The target is maltose O-acetyltransferase from Planctomycetota.

Target sequence: MTGHRMHKLRRDLWNVAIGHVPSRRVRRAWLKRMLGELADGAFCCMHVQVFDPHNIFLGERSVINASCILDGRGGPLRIAHDVDIGTCSHIWTLEHDPNDATHATRGAGVTIEDHVWIASRVTVLPGVTIGRGAVVAAGAVVTRDVEPLAIVAGAPARPVGRRDNPLTYRLNFRPRFR

Starting minibinder sequence: MSEEEERIYKAMFEKIVKFAAEEKGLSREEAEEYVRARMEKFKDKSSSPIEILILVAFEILDER

Predicted complex (target, then binder):
Amino acid sequence: MTGHRMHKLRRDLWNVAIGHVPSRRVRRAWLKRMLGELADGAFCCMHVQVFDPHNIFLGERSVINASCILDGRGGPLRIAHDVDIGTCSHIWTLEHDPNDATHATRGAGVTIEDHVWIASRVTVLPGVTIGRGAVVAAGAVVTRDVEPLAIVAGAPARPVGRRDNPLTYRLNFRPRFR
Amino acid sequence: MSEEEERIYKAMFEKIVKFAAEEKGLSREEAEEYVRARMEKFKDKSSSPIEILILVAFEILDER
Repeated sequence: MTGHRMHKLRRDLWNVAIGHVPSRRVRRAWLKRMLGELADGAFCCMHVQVFDPHNIFLGERSVINASCILDGRGGPLRIAHDVDIGTCSHIWTLEHDPNDATHATRGAGVTIEDHVWIASRVTVLPGVTIGRGAVVAAGAVVTRDVEPLAIVAGAPARPVGRRDNPLTYRLNFRPRFR
Repeated sequence: MSEEEERIYKAMFEKIVKFAAEEKGLSREEAEEYVRARMEKFKDKSSSPIEILILVAFEILDER
């Protein structure tokens, strides 16, 4: 019970207050205590909302931009290194089964491999794996796995191209006031 | 404090007080006193009430 209360307080204080503080250092210190993993150089910008954050794992140098939703309720949300997730993007691991007579929940984790670039206002559904270096265009709804280096767009997202990038970069984005 | 900062402060204070009341078996009034006493310990560390509450939150979360 005490452990459950602590998880709830960590999440609640983040969602109502700490996640809205303009100090990246304060937010990162809290994330370190709240997330299942916060690797070196990773951070969240302001106004990110979380569900079951002890089941969220954020790899090295990865950046969650402002106003994202990260959901660990339905299974682990694993974000690898050098991932860039654009503003207002939502990553869900829990949903309801539309065919269940009791409106039951169903869940599955989400895996986002390294060097993935998710643009703004993207929705990712439970159970999806987004392969290494893929790009998800703004406004897309990702309902199925995305192949490495694919560029996908639309709702539902479909391949529209291939990324031509050696993926040798390391993210070093440090936005002021974010 | 700005209006936004006051909203954040109030939201934080309420969540911490509720946690303390439930965790320590305190009345609402006793829990408020408990939290304010911890805030007093940090008044020399910051002039910002929100920063002081953040320090209190870290202190409470780091306890066993």

Every structure and binding outcome here is a computed prediction, untested by experiment.

## Round 1: K15I and E23L

On binder helix 1, K15 lies against the target's D12, L13 and V16, while E23 forms a salt bridge with target R5. What do K15I and E23L do to predicted affinity?

Prediction: They lower it, so the starting design remains the template.

I15 keeps the same neighbours, but L23 only grazes target T2 and R5. Binder A11 and I54 also lose touch with target V16 and I18, respectively. The missing salt bridge is a plausible cause, though neither change is tested alone.

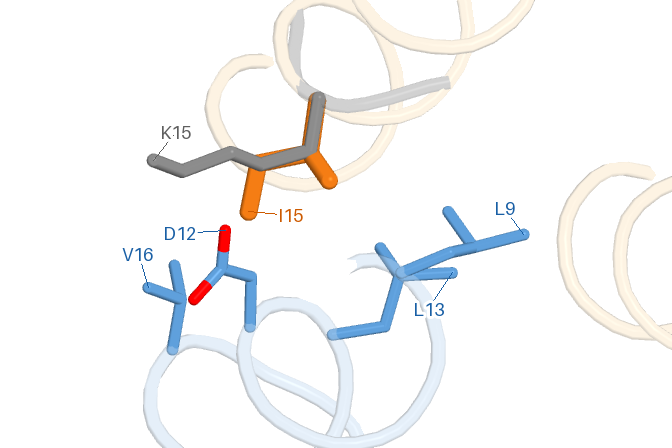
K15I beside target L9, D12, L13 and V16, with the old side chain gray, the new one orange and target residues blue. Here and below, any dashes link polar atoms that lie close in one sampled model; some don't hold up in repeat predictions, and the text doesn't count them.

## Round 2: F19R and L61I

Binder F19, on helix 1, rests against target R5, M6 and L9; L61, on helix 3, meets target M6, R10 and W30. Suppose we swap in F19R and L61I. Is that an upgrade for modelled binding?

Prediction: No, a large downgrade.

No reliable bound arrangement emerges, so there are no contacts to inspect. Replacing an aromatic ring with a positive charge near target R5 looks unfavorable, but L61I may contribute too.

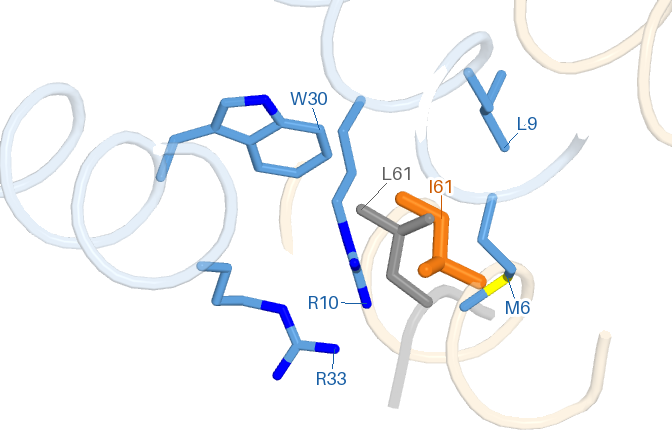
L61I with target M6, L9, R10, W30 and R33.

## Round 3: I16T

I16, on binder helix 1, touches target L13. Does I16T reduce the binder's predicted hold?

Prediction: Yes, the hold is greatly reduced.

The binder can no longer be placed with confidence. Threonine is branched like isoleucine but smaller and polar, which suggests that target L13 needs a fully hydrophobic partner here.

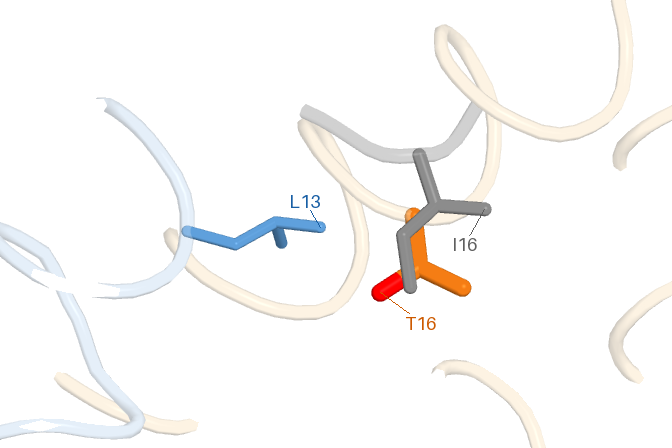
I16T next to target L13.

## Round 4: I8Y

Early in helix 1, binder I8 sits against target A17. What does I8Y do to computed affinity?

Prediction: It lowers it sharply.

How this variant would sit on the target is uncertain. Tyrosine's broad, rigid ring may fit poorly here, though no contacts are available to confirm that.

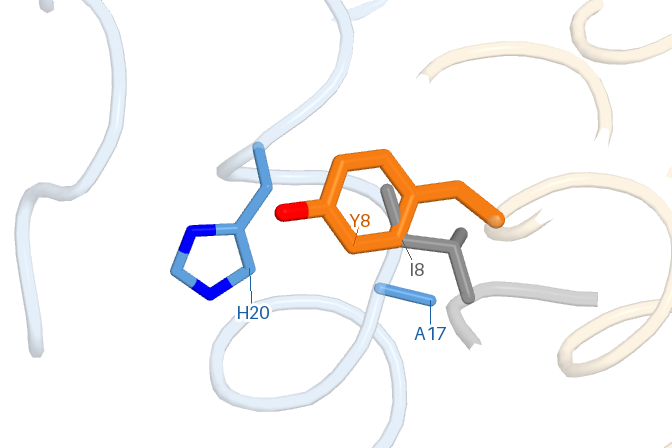
I8Y near target A17 and H20.

## Round 5: I54V and L61M

On binder helix 3, I54 contacts target I18 and V26, and L61 contacts target M6, R10 and W30. Would I54V with L61M be an upgrade for predicted binding?

Prediction: No, a downgrade.

V54 keeps target I18 but loses V26, while M61 trades target R10 for L9. Binder A11 also parts from target V16. The shorter valine may leave a hydrophobic patch less well covered, but its effect cannot be separated from the methionine's.

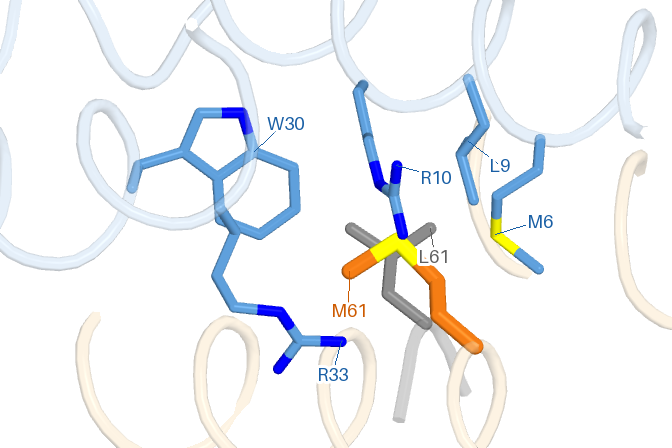
L61M among target M6, L9, R10, W30 and R33.

## Round 6: I16T and F58W

Binder I16 leans on target L13, and F58, on helix 3, nestles against target A29, W30 and R33. Do I16T and F58W together loosen the modelled hold?

Prediction: Yes, severely.

No trustworthy complex results. I16T does this by itself, so we learn only that tryptophan at position 58 fails to rescue it.

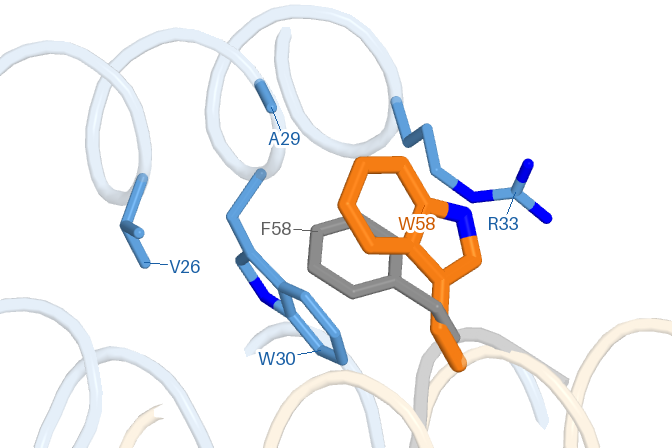
F58W with target V26, A29, W30 and R33.

## Round 7: F58I

The template's F58 ring spans target A29, W30 and R33. What happens to predicted affinity with F58I alone?

Prediction: It falls, and the starting design is still the template.

I58 reaches target W30 and R33 but not A29. Being hydrophobic is apparently not enough here: the ring's reach and flat face probably matter.

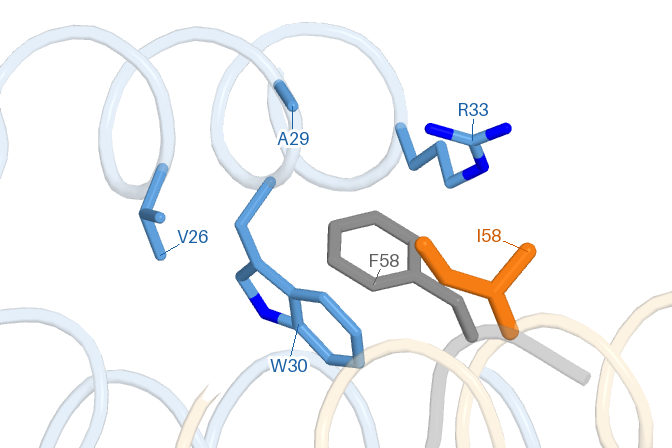
F58I with target V26, A29, W30 and R33.

## Round 8: M12A and E63K

Binder M12, on helix 1, lies against target A17 and I18, while E63, on helix 3, has no lasting contact with the target. Suppose we make M12A and E63K. Is that an upgrade for computed binding?

Prediction: Yes, a large upgrade. Both changes enter the template.

A12 just brushes target L13, V16 and A17, and K63 finds no steady partner. Elsewhere, binder E22 now touches target R5 and forms a salt bridge with it. Removing methionine's bulk may let helix 1 settle more comfortably, although the charge reversal at 63 could help indirectly.

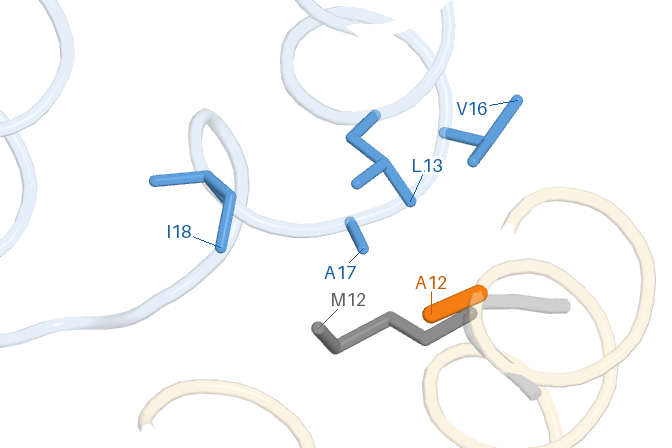
M12A facing target L13, V16, A17 and I18.

## Round 9: A12Q and E22N

In the new template, A12 skims target L13, V16 and A17, and E22 pairs with target R5. Do A12Q and E22N reduce the expected hold?

Prediction: Yes, by a wide margin.

The binder has no dependable placement. Glutamine restores bulk at 12 and asparagine removes the charge needed for the salt bridge; either could be responsible.

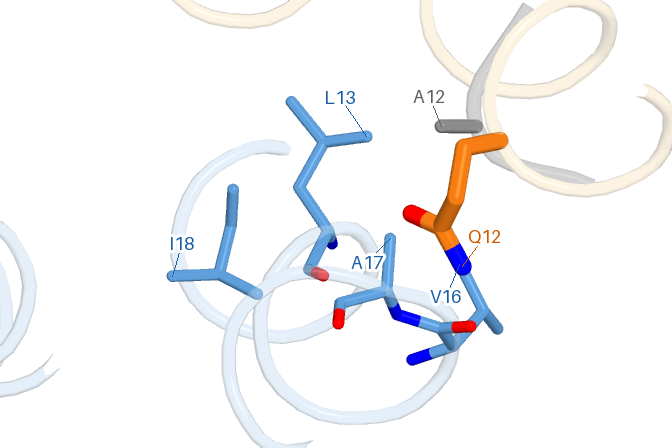
A12Q, with the variant laid onto the earlier design's pose, beside target L13, V16, A17 and I18.

## Round 10: K15L and F19Y

Binder K15 contacts target D12, L13 and V16, and in this template forms a salt bridge with D12 while lying near the target's similarly charged K8. Binder F19 covers target R5, M6 and L9. What do K15L and F19Y do to modelled affinity?

Prediction: They lower it.

Both new side chains rest on the same residues as before, but leucine has neither of lysine's charge interactions, and binder A11 loses target V16. The cost might come from the lost salt bridge or from placing tyrosine's hydroxyl near nonpolar side chains.

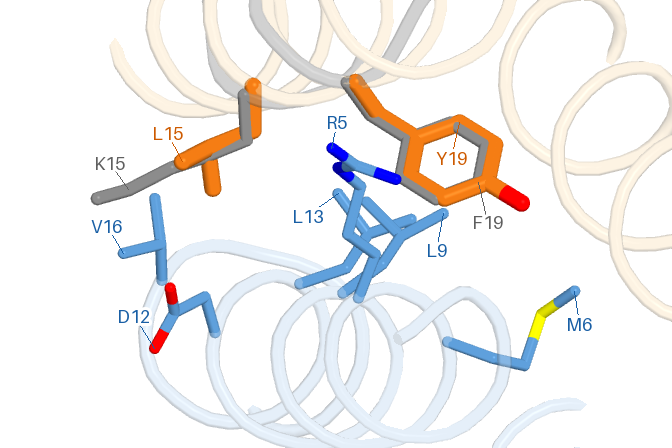
K15L and F19Y along target R5, M6, L9, D12, L13 and V16.

## Round 11: I8R and K15I

Binder I8 touches target A17. Binder K15 lies across target D12, L13 and V16, paired with D12 and close to target K8. Would I8R with K15I be an upgrade for predicted binding?

Prediction: Yes, an upgrade. The template takes both changes.

R8 hydrogen-bonds to the backbone of target V16 and to target H20, against which it also rests. I15 keeps lysine's packing partners without its charge, while binder A11 loses target V16. The new hydrogen bonds are a plausible source of the gain, and arginine's flexibility may let it fit where tyrosine could not. Still, neither change is isolated.

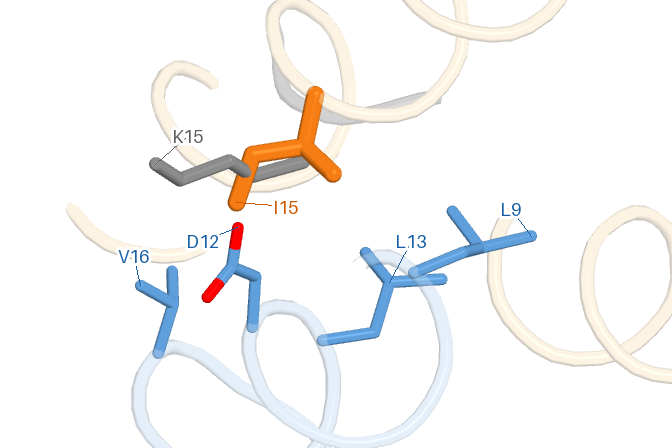
K15I with target L9, D12, L13 and V16.

## Round 12: A57T and L61F

On binder helix 3, A57 sits against target W30, and L61 now meets target R10, W30 and R33. Do A57T and L61F weaken the computed hold?

Prediction: Yes, it becomes much weaker.

T57 touches target L13 as well as W30, but F61 leaves all of leucine's partners for target M6 and L9. Enlarging both side chains probably crowds the space around target W30.

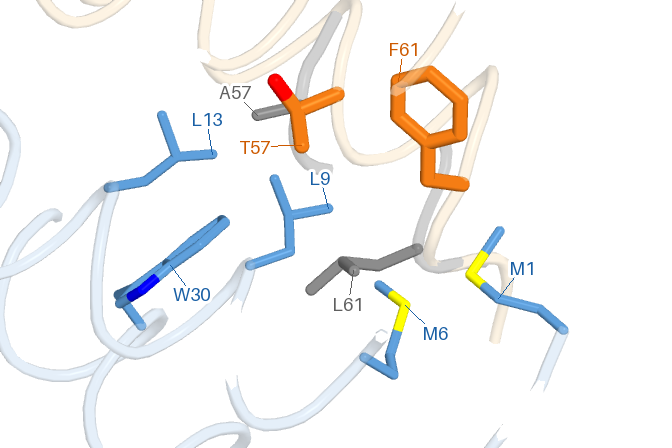
L61F and A57T, with the old binder laid onto the new pose, near target M1, M6, L9, L13 and W30.

## Round 13: L61E

The template's L61 lies among target R10, W30 and R33. What does L61E do to predicted affinity?

Prediction: It leaves it about unchanged, and the template keeps leucine.

E61 retains those neighbours and forms salt bridges with both arginines. Binder R64 now touches target M6, but also approaches the positive charge of target R10. That repulsion, with the cost of stripping water from glutamate, may cancel the benefit of the bridges.

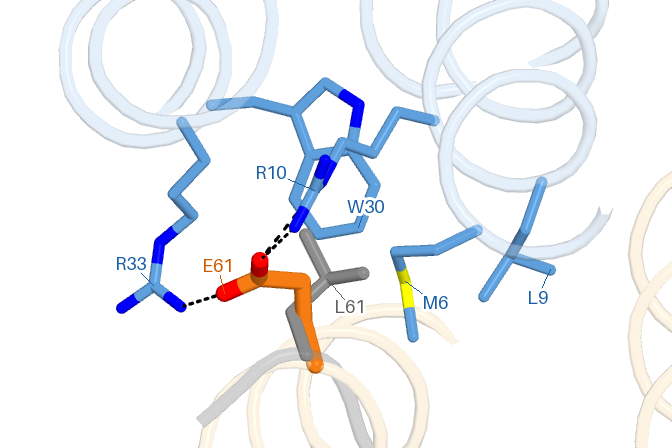
L61E among target M6, L9, R10, W30 and R33.

## Round 14: I15M and F19I

Binder I15 covers target D12, L13 and V16, and F19 covers target R5, M6 and L9. Suppose we introduce I15M and F19I. Does modelled binding get an upgrade?

Prediction: No, a steep downgrade.

M15 keeps the same partners, but I19 reaches only target L9. Helix 3 contacts also shift: binder I50 gains target V21, I54 gains target V26, and D62 pairs with target R10, while L61 loses target R10 and R33. Losing the ring's broad coverage seems the likelier cause, though I15M may share the blame.

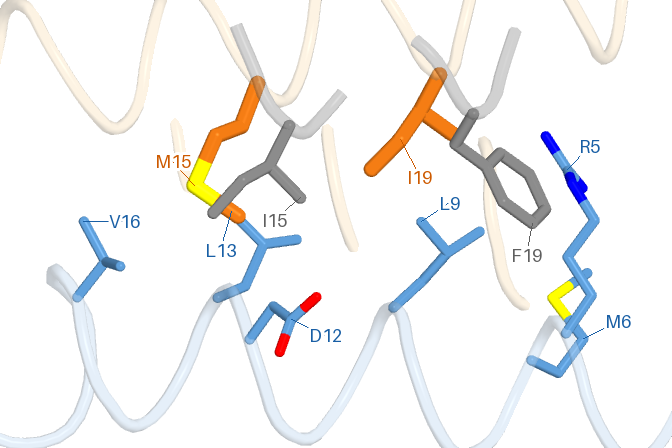
I15M and F19I along target R5, M6, L9, D12, L13 and V16.

## Round 15: A12I and I15L

Binder A12 lightly touches target L13, V16 and A17, and I15 rests on target D12, L13 and V16. Do A12I and I15L reduce the predicted hold?

Prediction: Yes, it is greatly reduced.

I12 presses on target A17, and L15 keeps isoleucine's neighbours. Binder R8 loses target H20, hydrogen bond included; F19 exchanges target R5 for R10 and L13; and E22 gains target L9. Bulk at 12 may push helix 1 out of position, consistent with the methionine and glutamine versions, though every comparison involves a second change.

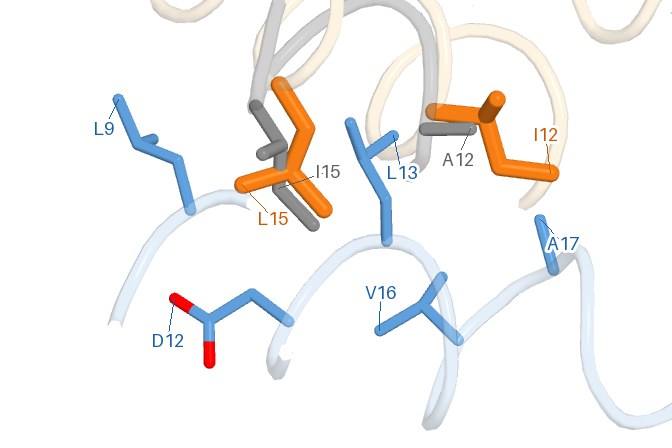
I15L and A12I beside target L9, D12, L13, V16 and A17.

## Round 16: I16W and I54E

Binder I16 contacts target L13, and binder I54 contacts target I18. What do I16W and I54E do to expected affinity?

Prediction: They lower it drastically.

No convincing bound structure is found. Tryptophan may be too large for position 16, and glutamate at 54 would bring a charge to a hydrophobic patch.

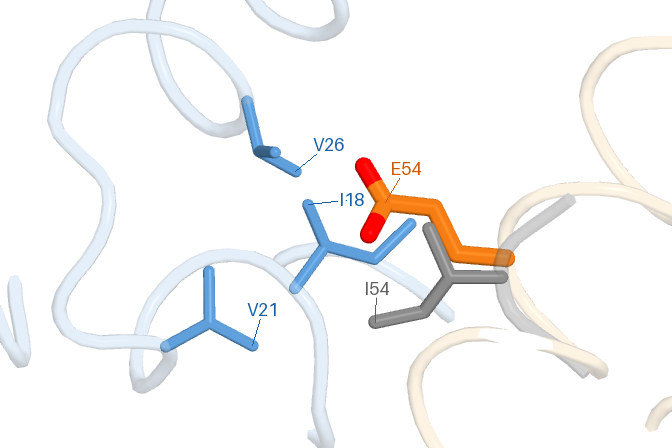
I54E, with the variant laid onto the earlier design's pose, near target I18, V21 and V26.

## Round 17: L61V

Binder L61 still touches target R10, W30 and R33. Would swapping in L61V be an upgrade for computed binding?

Prediction: Yes, an upgrade, and it joins the template.

V61 keeps target W30, gains M6, and gives up R10 and R33. A compact side chain may fit between target M6 and W30 more easily than leucine or glutamate does. The larger isoleucine, methionine and phenylalanine appear only in losing pairs, which fits this reading without proving it.

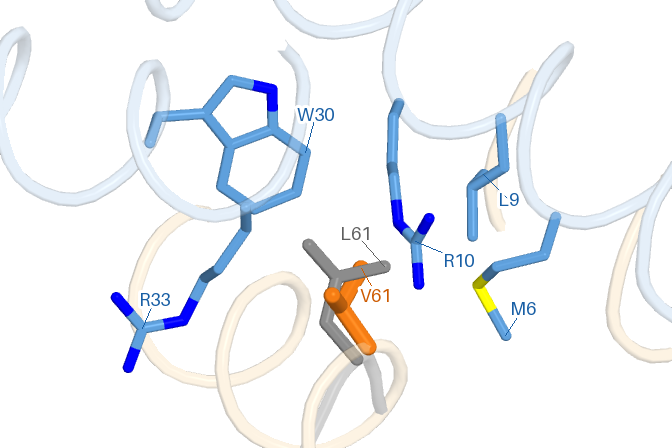
L61V among target M6, L9, R10, W30 and R33.

## The resulting design

The best design comes from round 17. It carries I8R, M12A, K15I, L61V and E63K, has a confidently modelled interface, and is predicted to bind far better than the start.

Final sequence: MSEEEERRYKAAFEIIVKFAAEEKGLSREEAEEYVRARMEKFKDKSSSPIEILILVAFEIVDKR

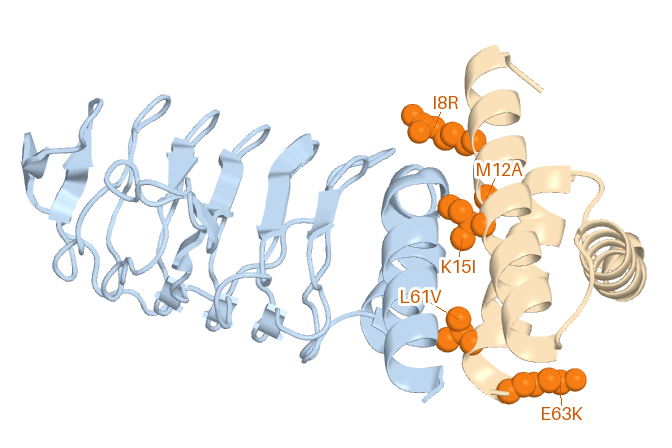
The whole final complex, with the target pale blue, the binder pale orange and side chains that differ from the start as orange spheres.

## What does this target want?

On binder helix 1, the predictions favor a hydrophobic stripe: isoleucine at 15 over target L13 and V16, isoleucine at 16 against target L13, and phenylalanine at 19 across target R5, M6 and L9. Position 12 appears best kept small. Polar contacts flank the stripe, with binder R8 hydrogen-bonding to target H20 and the V16 backbone, and binder E22 and E23 pairing with target R5.

On helix 3, they favor surrounding target W30 with a small A57, an aromatic F58 and a compact V61. Binder I54 covers target I18, and D62, never varied, forms a salt bridge with target R33.

Single changes argue against tyrosine at 8, threonine at 16 and isoleucine at 58. Paired changes warn, less firmly, against bulk at 12 or 57, replacing F19 or I54, and removing the acids at 22 and 23. Extra salt bridges from position 61 bring no predicted gain, so fit there seems to matter more than charge.